Side-chain swaps in a nanobody designed against a helix-turn-helix transcriptional regulator

The target is a helix-turn-helix transcriptional regulator from Eubacteriales.

Target sequence: MEFNERLRYLIDCEEIKIKDLAPKLCLSASTLSNYTQGIREPDYDTLRRIADYFGVSIDYLLGHKSPVTDDERQLLALFRSFTPSQRRLLLEQAELLTHYKIKLDD

Starting nanobody, numbered sequentially along its chain: EVQLVESGGGLVQPGGSLTLSCAASGFIFSIYWMAWYRQAPGKKRELVAGINSRGGTHYMDSVKGRFTISRDNAKNSVYLQMNSLRAEDTAVYYCAAFNPYYGPYPYWGQGTLVTVSS

Co-folded model of the target and the binder:
Amino acid sequence: MEFNERLRYLIDCEEIKIKDLAPKLCLSASTLSNYTQGIREPDYDTLRRIADYFGVSIDYLLGHKSPVTDDERQLLALFRSFTPSQRRLLLEQAELLTHYKIKLDD
Amino acid sequence: EVQLVESGGGLVQPGGSLTLSCAASGFIFSIYWMAWYRQAPGKKRELVAGINSRGGTHYMDSVKGRFTISRDNAKNSVYLQMNSLRAEDTAVYYCAAFNPYYGPYPYWGQGTLVTVSS
């Protein structure tokens, strides 16, 4: 999947029109439309604003394979879906594990 | 382990309809984005439809108005309703799951064959 298709995917899923999205990204509508068609590529500042607006990684937008493991990805996805109180509880339980050196003695 | 199991493929006549299903396990289904891809012989795999964790949808232009993607988080399942099928829709259809925070690479199912012919 190319960058322009990833961008169209994000726009479609949020059901936002290019004319309404473009000013939120500090772009003209024609510039944003060109990005969605693959005619132009954004500069780094614009790429960061796109990532921030949609809540996605630069790795996703650029098609870059992250070195993060599948377990780490799942953990972060859960953490980001949690409320602040759930996140605190998770972090408290994770810290408790550092004090109990769990070993497989079986 | 992550598993995506597609079903519902088969032979159908032009103009016909078919519903694909994908049952998922091994990850938190409700926070993942789901998609259907297809690959015809000699062609690159292409995104057909996607649905994010909030229910927002995306379709490739050639299927808009004919295909509908949906998800059922209680059944850990994603569906593709395919109507007004054409010969060019003939392909192996793959279920995919991904979270765009962590990069572009989805988990893949094994695929289900859809053949549209007279």

All structures and binding effects described here are computed, not measured.

The first variant puts valine in place of the binder's Asn52 and tryptophan in place of its Tyr102. Modeling suggests that the binder loses affinity. In the starting design, Asn52 in CDR2 rests against target Cys13, while Tyr102 in CDR3 lies on target Arg73, Leu76 and Ala77 and hydrogen bonds to the backbone of the latter two. The variant cannot be placed reliably on the target, so its contacts offer no explanation.

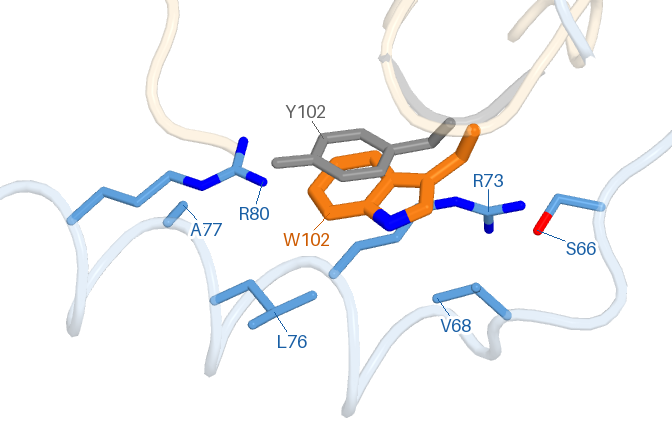
Tryptophan in place of Tyr102 near target Arg73, Leu76 and Ala77, with the old side chain gray, the new one orange and target residues blue. Here and below, any dashes link polar atoms that lie close in one sampled model; some don't hold up in repeat predictions, and the text doesn't count them.

With histidine in place of Asn52 and isoleucine in place of Gly56, the binder is predicted to associate far less readily than the starting design. Both original CDR2 residues sit by target Cys13, the glycine only grazing it. No dependable bound structure emerges, and crowding by the larger side chains is only a possibility.

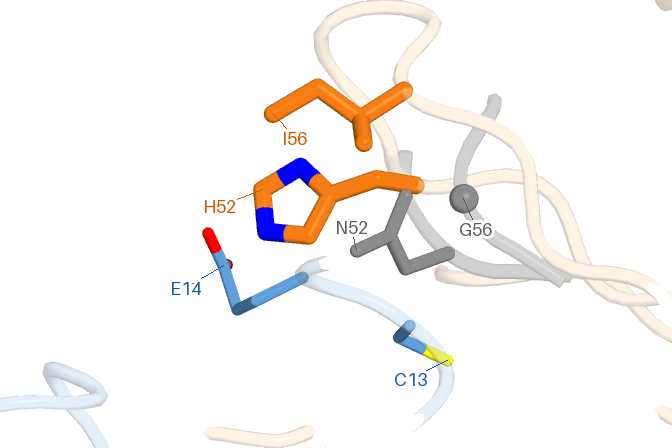
Isoleucine in place of Gly56 and histidine in place of Asn52, near target Cys13 and Glu14.

Phenylalanine in place of Trp33 and glutamine in place of Tyr105 give a predicted loss of affinity. In CDR1, Phe33 keeps the tryptophan's contacts with target Tyr9 and Leu10 and adds Val56 and Tyr60. In CDR3, Gln105 trades packing against target Lys65 for a hydrogen bond to Arg73. Binder Leu47 and Phe98 lose target Tyr9 and Tyr60 respectively, a rearrangement that may cost more than the new contacts return.

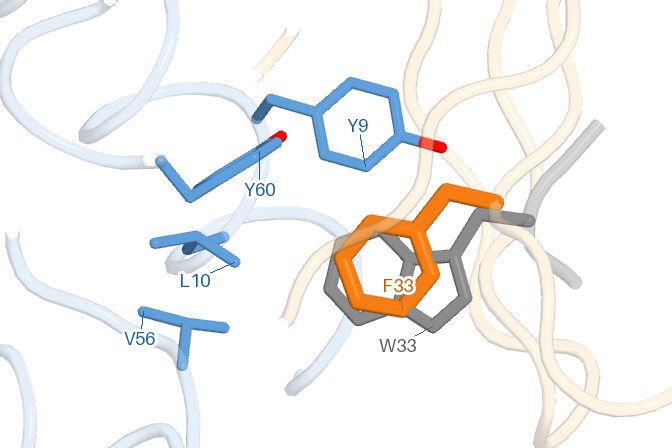
Phenylalanine in place of Trp33, with target Tyr9, Leu10, Val56 and Tyr60.

With arginine in place of Tyr59 and leucine in place of Tyr102, predicted binding remains comparable, and the starting design is kept. Binder position 59 gives up only a marginal contact with target Asp12. Leu102 still covers target Arg73, Leu76 and Ala77 without the tyrosine's hydrogen bonds, which suggests that nonpolar packing may suffice on this helix.

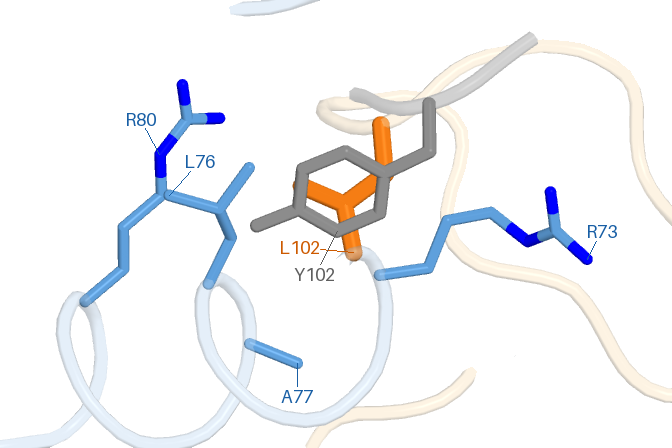
Leucine in place of Tyr102, with target Arg73, Leu76, Ala77 and Arg80.

Isoleucine in place of His58, together with valine in place of Tyr102, is expected to yield a far looser binder. His58 in CDR2 lies against target Arg8, Tyr9 and Asp12 and hydrogen bonds to the aspartate, which an isoleucine side chain cannot do. Valine also has less reach than leucine or tyrosine. Either could matter, but the modeled complex is too uncertain to tell.

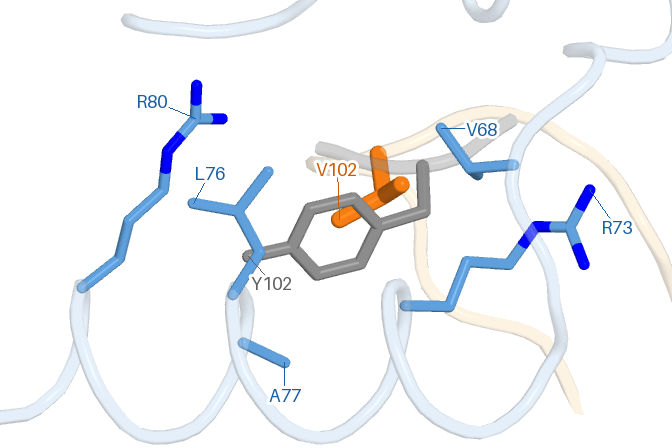
Valine in place of Tyr102, near target Arg73, Leu76 and Ala77.

The next variant has alanine in place of Tyr101 and glutamate in place of Pro106, both in CDR3. Modeling suggests that the binder gains affinity, and both swaps are carried forward. Tyr101 has a backbone hydrogen bond to target Ser57 and leans on Arg80, whereas alanine only skims them. Glu106 just reaches target Met1, where proline has no stable contact. Nearby, binder Pro104 gains target Asp59 and Lys65, and binder Tyr105 gains target Arg73, so the benefit may come from how the loop settles.

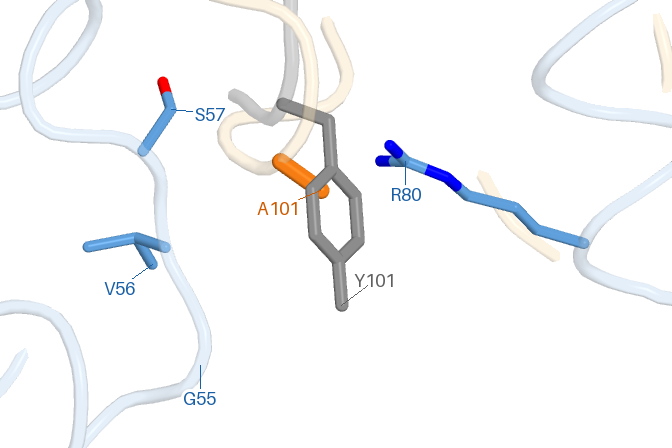
Alanine in place of Tyr101, with target Gly55, Val56, Ser57 and Arg80.

A variant with leucine in place of Ile31 and leucine in place of Tyr59 is predicted to associate about as readily as the best design so far, and is not kept. The CDR1 contact at position 31 moves from target Ala77 to Ser81, apparently an even trade. Binder position 59 stays on the fringe of target Asp12.

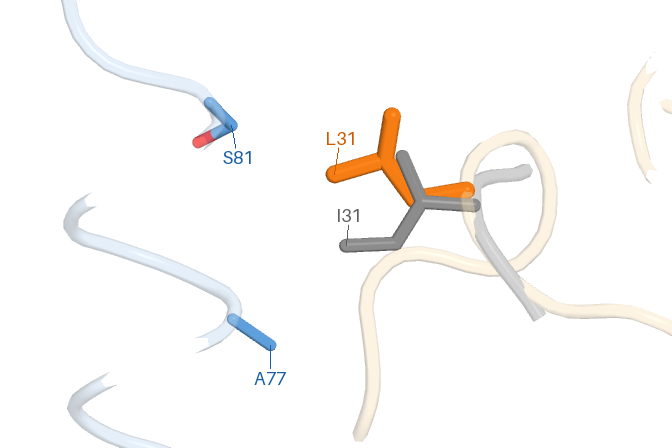
Leucine in place of Ile31, with target Ala77 and Ser81.

Lysine in place of Thr57 and asparagine in place of Tyr107 leave predicted affinity about level, and neither is kept. Binder position 57 brushes target Asp12 and Cys13 before and after. Tyr107 lightly meets target Asp70, Arg73 and Gln74, and asparagine only Asp70, so there seems little to lose at either position.

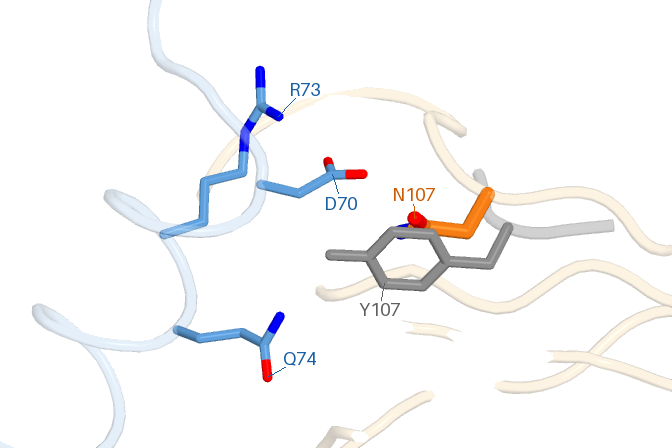
Asparagine in place of Tyr107, with target Asp70, Arg73 and Gln74.

With alanine in place of Gly56 and arginine in place of Tyr105, computed binding deteriorates sharply. Tyr105 rests on target Asp70 and Arg73, and an arginine here could be repelled by the latter. Even a methyl group might also disturb the binder's loop beside target Cys13. There is no trustworthy pose against which to check either idea.

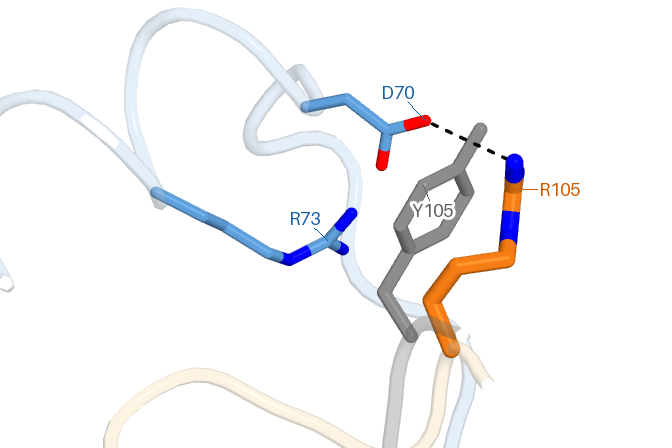
Arginine in place of Tyr105, near target Asp70 and Arg73.

Tryptophan in place of Thr57 and lysine in place of Tyr105 yield a looser binder in the model. Despite its size, Trp57 only grazes target Asp12, Cys13 and Glu15. Lys105 keeps target Arg73 but loses Asp70, which now hydrogen bonds to binder Tyr107. A positive charge beside the target's arginine is again a plausible cost, although the tryptophan may contribute.

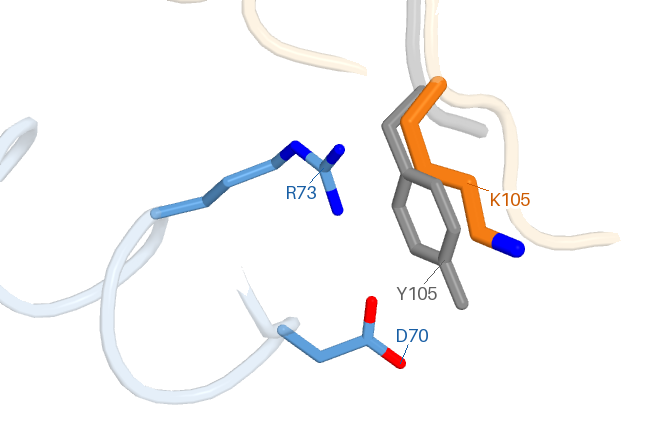
Lysine in place of Tyr105, with target Asp70 and Arg73.

With glycine in place of Pro100 and aspartate in place of Tyr102, modeling suggests that the binder loses affinity. Gly100 preserves the backbone hydrogen bonds to target Ser57 but lacks the proline ring's packing against Val56 and Tyr60. Asp102 makes only glancing contacts where tyrosine covers target Leu76, Ala77 and Arg80. Both swaps remove nonpolar surface from CDR3, which probably explains the result.

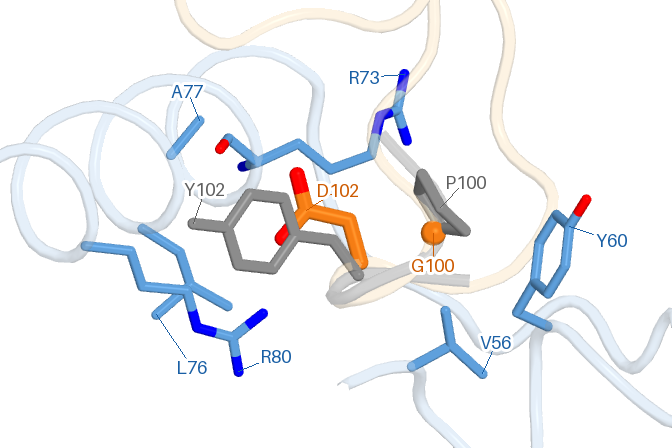
Aspartate in place of Tyr102 and glycine in place of Pro100, with target Val56, Tyr60, Leu76 and Arg80.

Leucine in place of Tyr102 is next paired with glutamine in place of Tyr105. This variant is predicted to associate more readily than the best design so far, and both swaps are carried forward. Leu102 holds target Leu76, Ala77 and Arg80 and adds Arg73. Gln105 leaves target Asp70, keeps Arg73, and gains Lys65 and a hydrogen bond to the Ser66 backbone. A neutral amide may suit this spot between two basic residues. Neither swap brought a gain with its earlier partner, so the credit cannot be divided.

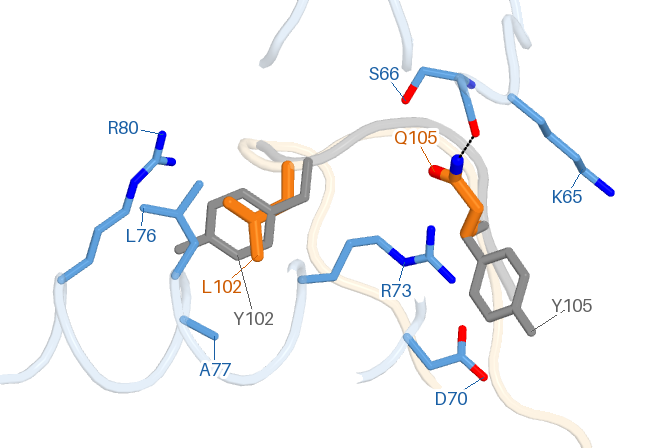
Leucine in place of Tyr102 and glutamine in place of Tyr105, with target Lys65, Ser66, Arg73, Leu76 and Ala77.

Glutamate in place of Gly56 and alanine in place of Pro100 give a large predicted loss of affinity. The swaps remove the ring that sits on target Val56 and Tyr60 and add an acid near Cys13, which the target's Asp12 and Glu14 flank. Both could be unfavorable, but the binder finds no clear position in the model.

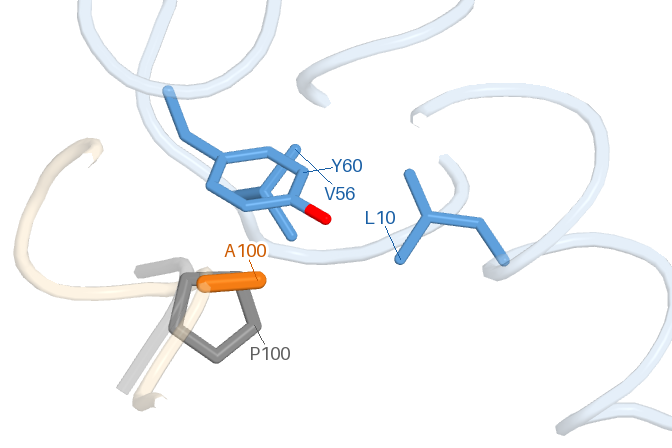
Alanine in place of Pro100, near target Leu10, Val56 and Tyr60.

With isoleucine in place of Gly56 and aspartate in place of Gly103, predicted binding deteriorates greatly. Gly103 in CDR3 makes a backbone hydrogen bond to target Ser57, and an aspartate could crowd that approach or be repelled by target Asp59. No reliable complex is obtained, and the loss of binder Gly56 could equally be responsible.

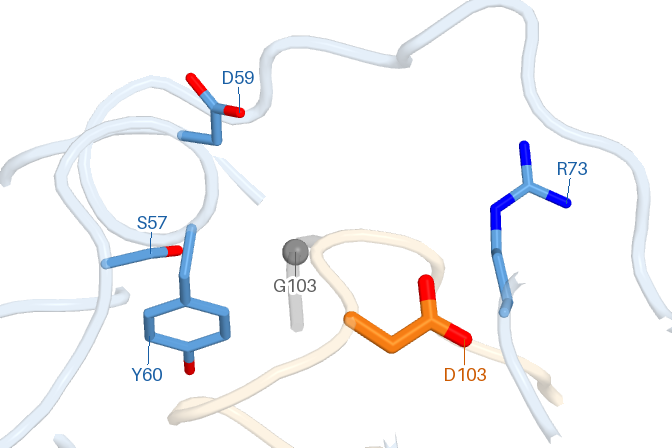
Aspartate in place of Gly103, near target Ser57, Asp59, Tyr60 and Arg73.

Methionine in place of both Asn52 and His58 is expected to yield a looser binder. Met52 keeps target Cys13 and adds Glu14. Met58 lies on target Tyr9, Asp12 and Cys13, but loses Arg8 and the hydrogen bond to Asp12. Added nonpolar contact seems a poor substitute for a polar partner on this acidic stretch.

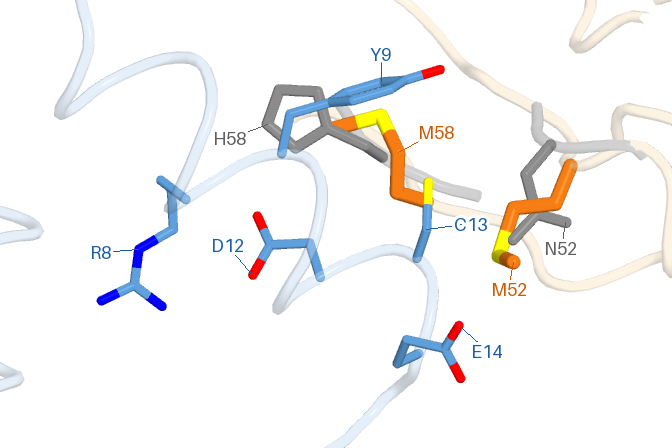
Methionine in place of His58 and Asn52, with target Arg8, Tyr9, Asp12, Cys13 and Glu14.

With isoleucine in place of Phe27 and serine in place of Gly50, modeling suggests that the binder loses much affinity. Position 27 in CDR1 hardly meets target Gln74 either way. Ser50 in CDR2 turns a faint contact with target Tyr9 into a hydrogen bond, but binder His58 loses its bond to target Asp12, and binder Asn52 and Gln105 lose their packing on target Cys13 and Lys65. The new bond may come at the price of shifting CDR2.

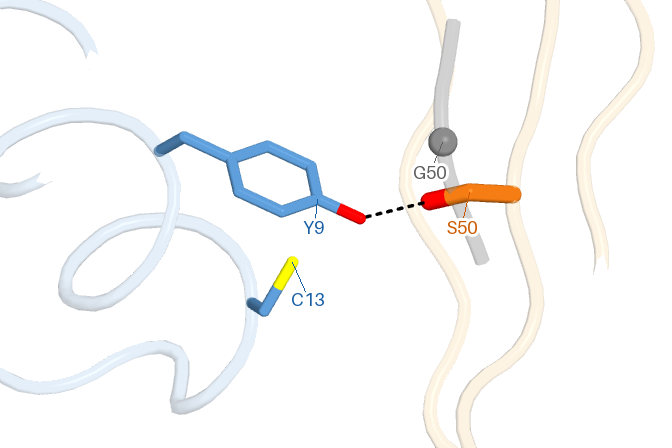
Serine in place of Gly50, with target Tyr9 and Cys13.

A variant with aspartate in place of Trp33 and tryptophan in place of Tyr107 is predicted to associate more readily than the best design so far, and both swaps are carried forward. Asp33 gives up target Leu10 but stays against Tyr9 and hydrogen bonds to it, a natural role for a carboxylate beside a tyrosine. Trp107 keeps the packing on target Asp70, adds a hydrogen bond to it and extends onto Gln74, as suits a larger ring with a donor nitrogen. Either swap or both may account for the gain.

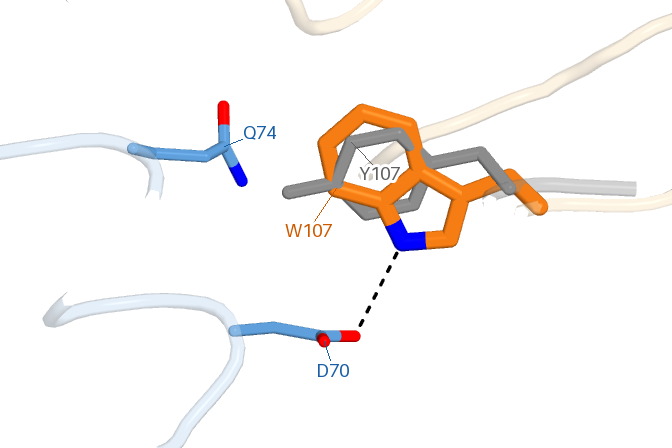
Tryptophan in place of Tyr107, with target Asp70 and Gln74.

Asparagine in place of Asp33 and lysine in place of Gly103 give a large predicted loss of affinity. The bound arrangement is uncertain, so the cause is unresolved. Asparagine could in principle still hydrogen bond to target Tyr9, which casts more suspicion on a long side chain where the binder's backbone meets target Ser57.

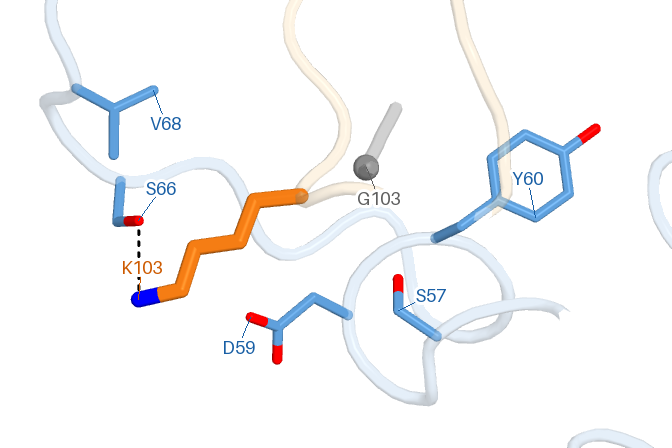
Lysine in place of Gly103, near target Ser57, Asp59 and Tyr60.

The best design overall differs from the start by Asp33, Ala101, Leu102, Gln105, Glu106 and Trp107. It is predicted to bind far better than the start, and its interface is modeled with confidence.

Final sequence: EVQLVESGGGLVQPGGSLTLSCAASGFIFSIYDMAWYRQAPGKKRELVAGINSRGGTHYMDSVKGRFTISRDNAKNSVYLQMNSLRAEDTAVYYCAAFNPALGPQEWWGQGTLVTVSS

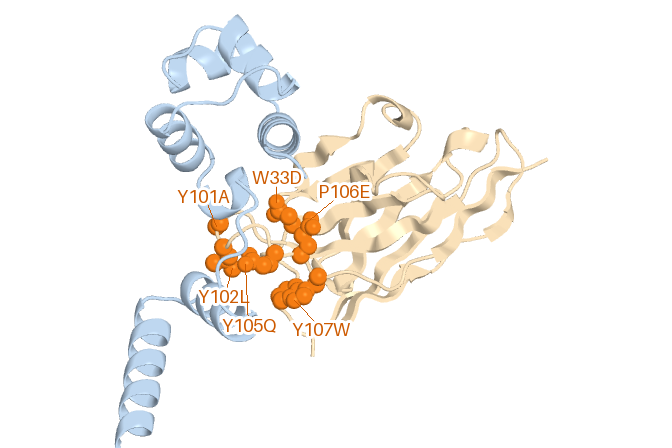
The whole final complex, with the target pale blue, the binder pale orange and side chains that differ from the start as orange spheres.

The predictions favor a binder whose CDR3 carries much of the interface. Pro100 supplies a nonpolar ring for target Val56 and Tyr60, the backbones of binder Pro100 and Gly103 hydrogen bond to target Ser57, and binder Pro104 lies across target Asp59, Tyr60 and Gly63 to Lys65. Binder position 102 suits leucine or tyrosine against the target helix around Leu76, position 105 a neutral amide that reaches the target's Ser66 backbone, and position 107 an aromatic hydrogen-bond donor for target Asp70. Binder position 101 needs no large side chain.

On the target's N-terminal helix, the favored arrangement pairs binder Asp33 with target Tyr9, binder His58 with target Asp12 and binder Asn52 with target Cys13, while binder Arg54 forms a salt bridge with target Glu14. Elsewhere, binder Ile28 and Ile31 add nonpolar contact with target Leu78 and Ala77.

The predictions disfavor variants that replace the binder's glycines at 50, 56 or 103, remove Pro100, Asn52 or His58, put a positive charge at 105, or put tryptophan, valine or aspartate at 102. Because every variant carries two swaps, each preference is an inference from pairs, with the most consistent evidence for keeping Gly56.